Researcher: The target is the YCII-related domain-containing protein from Sphingobacteriales bacterium UPWRP_1: MLTTNPKINFTHEGTAMAVTPDYINAQIAKMKTYTLLLLKSGPNRGNYTNDELNNLQAGHLKHIFEMKLSGKLSIVGPLLSNGNLRGIGIFNASEEEVTQLMAEDPSVKAGLLTVETHPWLGLPGDALPE

The starting binder is a nanobody, numbered sequentially along its chain: QVQLVESGGGSVQAGGSLRLSCAASGVTGHILGMGWFRQAPGKQREFVAAIDIVLEMFYYADSVKGRFTITRDNAKNTMYLQMDSLKPEDTAVYYCNAEIIDDYGKRYLYWGQGTQVTVSS

In silico complex, binder last:
Amino acid sequence: MLTTNPKINFTHEGTAMAVTPDYINAQIAKMKTYTLLLLKSGPNRGNYTNDELNNLQAGHLKHIFEMKLSGKLSIVGPLLSNGNLRGIGIFNASEEEVTQLMAEDPSVKAGLLTVETHPWLGLPGDALPE
Amino acid sequence: QVQLVESGGGSVQAGGSLRLSCAASGVTGHILGMGWFRQAPGKQREFVAAIDIVLEMFYYADSVKGRFTITRDNAKNTMYLQMDSLKPEDTAVYYCNAEIIDDYGKRYLYWGQGTQVTVSS
């Protein structure tokens, strides 16, 4: 009885992957440096009408998706919880490049959002599950 | 069970102001957005105003723009509609709704029972 097919696979004589120290070390060895972007509430929100805010948000979203299409930004999204942290992003770019890219963001220029970056180790190929 | 309760309706003279509230209770997920709709006798329900809470975007029907302001209290799951410069044409039952996402990503739309607004000449 010889099966290693994942769809019909069953644990047989160690063919199933276990989370061992060796497995963990191999995963850590694959990690690569990325940049974590934190978008936080900025000080100038009270300076704008709702129409102006809508326009700035539309420009912000356009900038976000342009960076995704270019391959610089991989994972991005707003927080659903209340608070000062409004969104995150994971970039395949240095902190310096991310800061420069975000300086072009209309919501950052307008002071609706502020930018904080951190170096971040991630596993290449990680994706949000379907 | 999610419940939306409108309050703040009533009768007012033309040119006056009212403030409607919509309080959401029983929310086990996250509110993505809230809105106000109205229905006058013999007319279809029409959009009045909405807020996309996550993206912080604001929408108004042309007939109310500049007179009505939608806001929310982040801490209380409560939305408000400040209605200024009221006209007899604003007379209607006002309904709130809310779109809520659960922990599994499924989205649900809930409606309140409505509150009457009457504007007399």

Where do they meet?

Modeller: All structures and outcomes here are computed, and none is measured. The site spans target helix residues R45, N50, L53, N54, Q57 and L61, strand residues P78 and R86, and the loop from L79 to N82. The binder starts with CDR2 against the helical and strand residues and CDR1 beside the loop, with some help from its framework.

Researcher: The first trial makes L55Q, M57I and F58L in CDR2. What happens?

Modeller: Predicted affinity falls sharply. Originally, binder L55 rests on target L61, M57 on target N54 and Q57, and F58 on target N50 and L53. The variant has no reliable pose, and the mutations' effects cannot be separated.

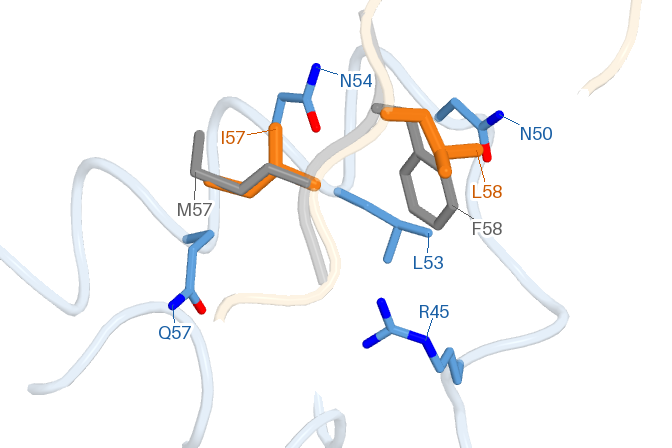
F58L and M57I overlaid on the earlier pose near target N50, L53, N54 and Q57, with old side chains gray, new ones orange and target residues blue. Dashes in these pictures mark polar contacts in a single prediction; the text counts only contacts that most of the models share.

Researcher: What about L55E alone?

Modeller: Again predicted affinity falls steeply, with no dependable pose. Glutamate puts a charge where leucine meets target L61, and that nonpolar surface probably cannot compensate it for lost water.

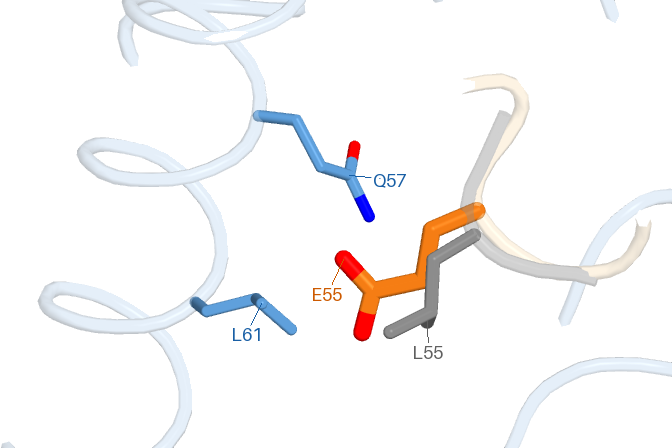
L55E overlaid on the earlier pose beside target Q57 and L61.

Researcher: And H30N in CDR1 with L55W?

Modeller: Predicted affinity rises, making this the working design. N30 lies against target L80, as histidine did. W55 keeps the backbone hydrogen bond to target Q57 and the contact with L61, and also reaches P78. Binder I70 gains a backbone hydrogen bond to target N50. The broad ring plausibly covers more nonpolar surface, though either mutation could contribute.

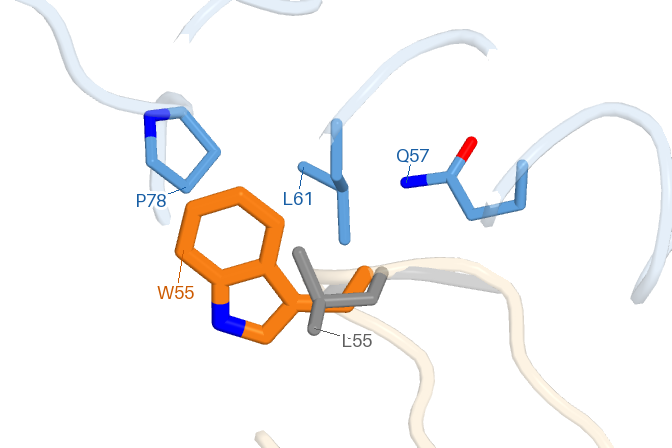
L55W with target Q57, L61 and P78.

Researcher: How do L32H, I53F and F58Y fare?

Modeller: Predicted affinity falls, so they are dropped. H32 sits closer against target L80 than leucine did, F53 gains a backbone hydrogen bond to target R86, and Y58 keeps phenylalanine's contacts with target N50, L53 and N54. These contacts do not explain the decline.

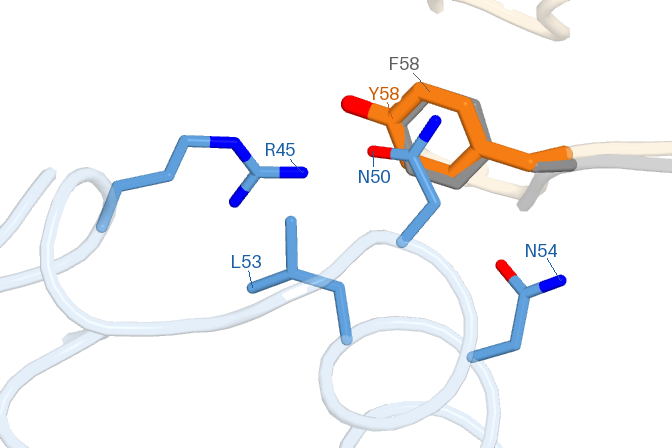
F58Y with target R45, N50, L53 and N54.

Researcher: Next come W55I, E56R and F58S.

Modeller: They bring a large fall in predicted affinity and leave the pose uncertain. Binder E56 forms salt bridges with target R45 and R86, which an arginine would probably repel. Both aromatic rings go too, so the loss may have several sources.

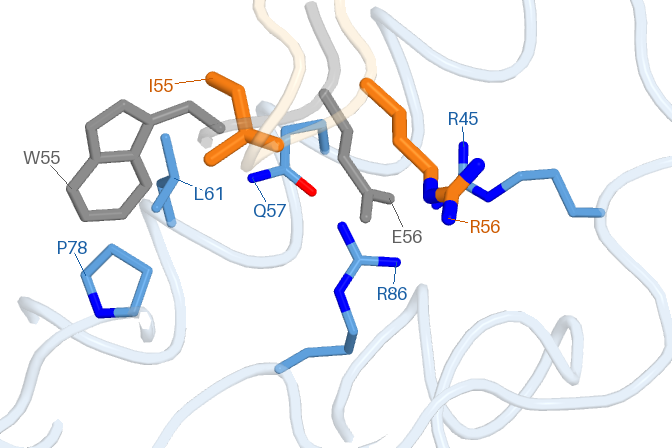
E56R and W55I overlaid on the earlier pose near target R45, Q57, L61, P78 and R86.

Researcher: What does I53Y do by itself?

Modeller: Predicted affinity rises, and Y53 joins the working design. Like isoleucine, it only grazes target N82 and R86, but binder N30 now also touches target S81. The benefit may be indirect, through how CDR1 settles against the target loop.

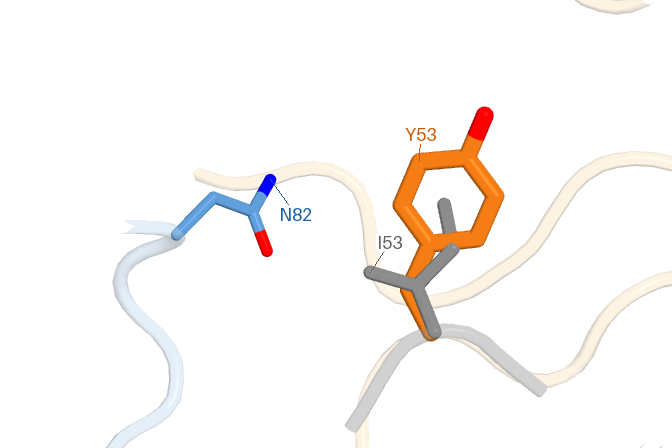
I53Y beside target N82.

Researcher: Suppose we combine L32W, Y53Q and M57Y.

Modeller: Predicted affinity falls a long way, and no convincing pose emerges. Binder L32 had been lying against target L80, Y53 near target N82 and R86, and M57 against target N54 and Q57. The new rings might crowd the interface, but losing Y53 could also matter.

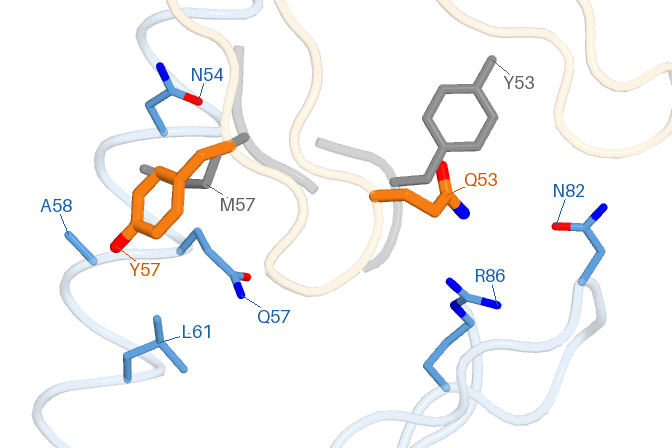
M57Y and Y53Q with target N54, Q57, N82 and R86.

Researcher: And M57L, with I101L and Y104S in CDR3?

Modeller: With these, predicted affinity rises, and all are carried forward. L57 keeps methionine's contacts with target N54 and Q57, L101 keeps isoleucine's with target L80, and position 104 has no lasting contact either way. Binder N30 gains a hydrogen bond to the backbone of target N82, and Y53 a backbone hydrogen bond to target R86. The fit may be subtly better, but no mutation can be singled out.

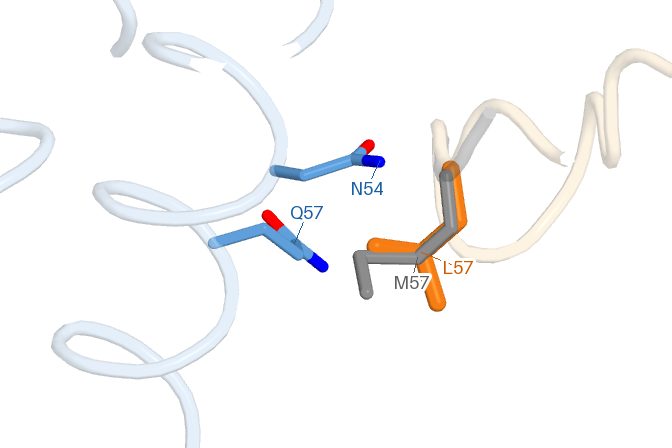
M57L against target N54 and Q57.

Researcher: What follows from L32I, Y53M and L101I?

Modeller: A fall in predicted affinity. I101 still meets target L80, but I32 only brushes it. M53 lacks tyrosine's backbone bond to target R86, binder N30 loses its bond to target N82, and binder R72 sits near the like-charged R86. Together these suggest a looser fit along the loop.

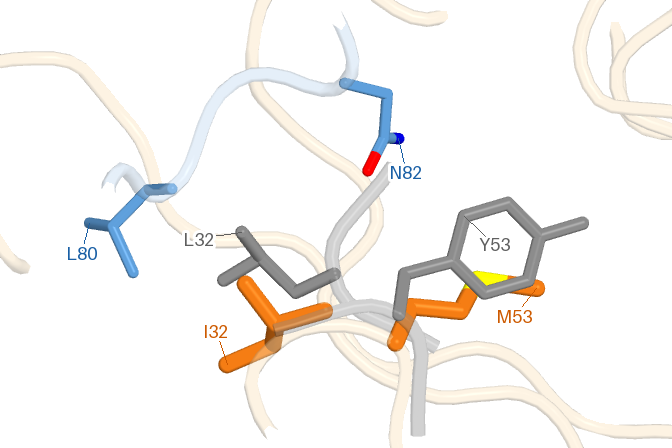
Y53M and L32I near target L80 and N82.

Researcher: Take N30S, I31V and E56K.

Modeller: Predicted affinity falls heavily, without a trustworthy pose. In the working design, N30 and I31 both hydrogen-bond to target N82, and E56 pairs with target R45 and R86. Lysine reverses that charge, a likely cause, although the CDR1 mutations may add to it.

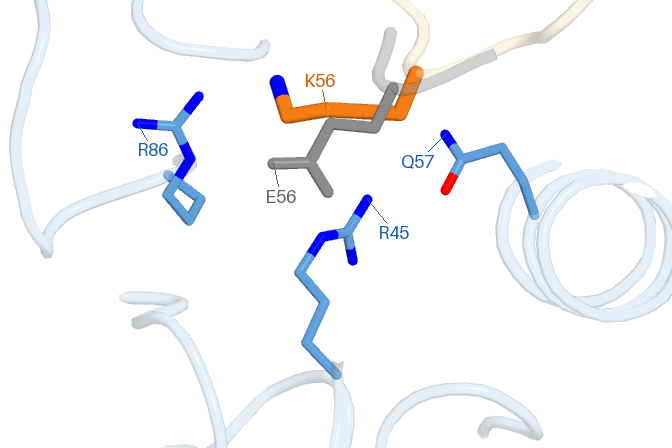
E56K with target R45, Q57 and R86.

Researcher: How about E56D with L57T?

Modeller: Predicted affinity falls. D56 keeps the salt bridge to target R45 but loses R86, presumably because aspartate is shorter. T57 hardly reaches target N54 and Q57, where leucine fitted closely. Either loss could matter.

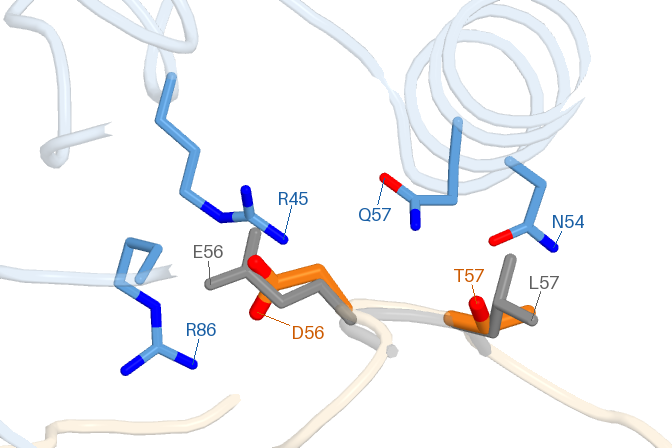
E56D and L57T with target R45, N54, Q57 and R86.

Researcher: What does W55Q do alone?

Modeller: The fall in predicted affinity is large. Q55 retains the backbone hydrogen bond to target Q57 but gives up tryptophan's packing against L61 and P78. As with L55E, a polar side chain fares poorly here, suggesting that covering this nonpolar patch matters greatly.

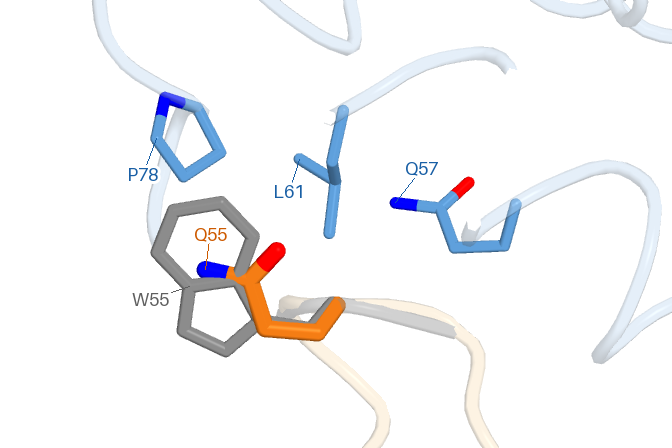
W55Q with target Q57, L61 and P78.

Researcher: And Y53R?

Modeller: Predicted affinity falls. Arginine touches target N82 and hydrogen-bonds to it and to the backbone of L80 and S81. However, it replaces tyrosine's backbone bond to target R86 with a nearby like charge, and binder I31 loses its backbone bond to N82. Those costs apparently outweigh the new bonds.

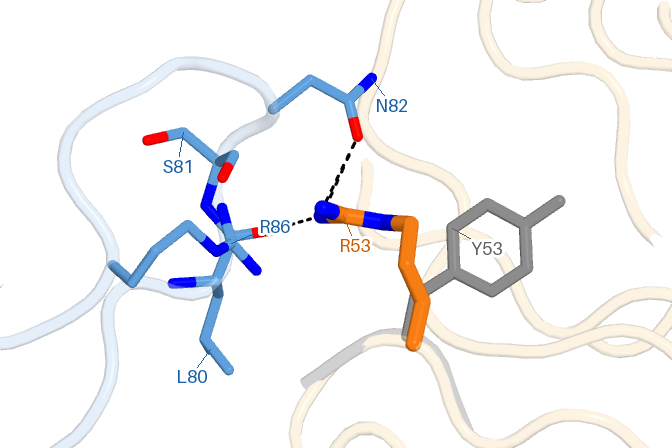
Y53R with target L80, S81, N82 and R86.

Researcher: What happens with N30G?

Modeller: Here predicted affinity falls. Asparagine rests on target L80 and S81 and hydrogen-bonds to the backbone of N82, whereas glycine only skims L80 and N82. Removing the side chain probably costs that grip and may make CDR1 more flexible.

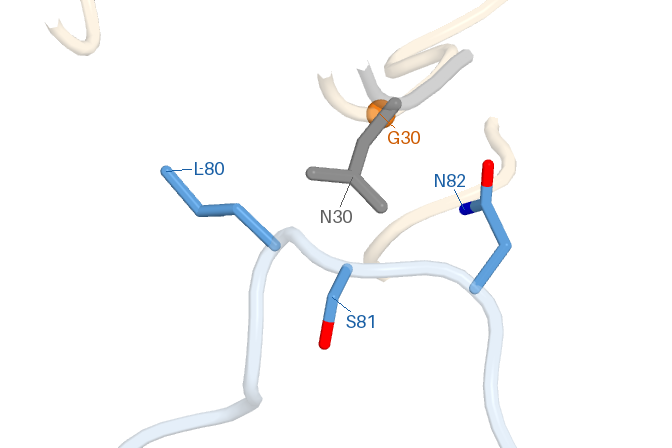
N30G beside target L80, S81 and N82.

Researcher: And E56W with F58Q?

Modeller: Predicted affinity falls markedly, and the pose is unresolved. Tryptophan cannot replace E56's salt bridges to target R45 and R86, and glutamine lacks the ring F58 lays against target N50, L53 and N54. Both changes plausibly hurt.

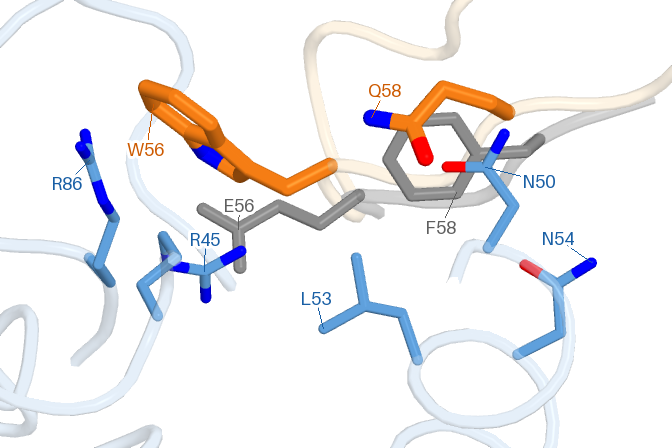
F58Q and E56W with target R45, N50, L53, N54 and R86.

Researcher: Which design is best overall?

Modeller: The working design carrying H30N, I53Y, L55W, M57L, I101L and Y104S. Its predicted affinity is far above the start's, and its interface is modelled with confidence.

Its sequence is: QVQLVESGGGSVQAGGSLRLSCAASGVTGNILGMGWFRQAPGKQREFVAAIDYVWELFYYADSVKGRFTITRDNAKNTMYLQMDSLKPEDTAVYYCNAEILDDSGKRYLYWGQGTQVTVSS

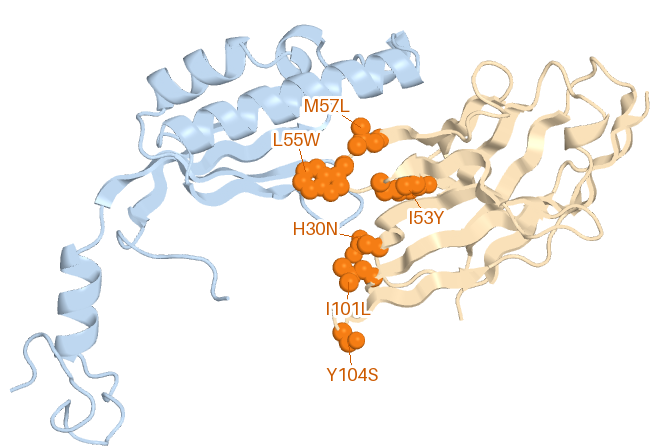
The final complex, with the target pale blue, the binder pale orange and side chains that differ from the start as orange spheres.

Researcher: So what does this target want from a binder?

Modeller: The predictions favor a CDR2 that combines nonpolar packing with a well-placed acid. Binder position 55 suits a large hydrophobic side chain, with tryptophan covering target L61 and P78 and V54 alongside. At 56, glutamate reaches both target R45 and R86. Leucine at 57 and phenylalanine at 58 lie along the target helix. The evidence for 56 to 58 is less direct, since they only change alongside other mutations.

Around the target loop, the predictions favor tyrosine at binder 53, asparagine at 30 bonding to target N82, and leucines at 32 and 101 against target L80. In the framework, Y60 and the backbone of I70 hydrogen-bond to target N50.

They disfavor glutamine or glutamate at binder 55, glycine at 30 and positive charge near the target's arginines, at 53 and probably 56. Extra hydrogen bonds are no guarantee of higher predicted affinity when they come with a like charge or displace existing contacts.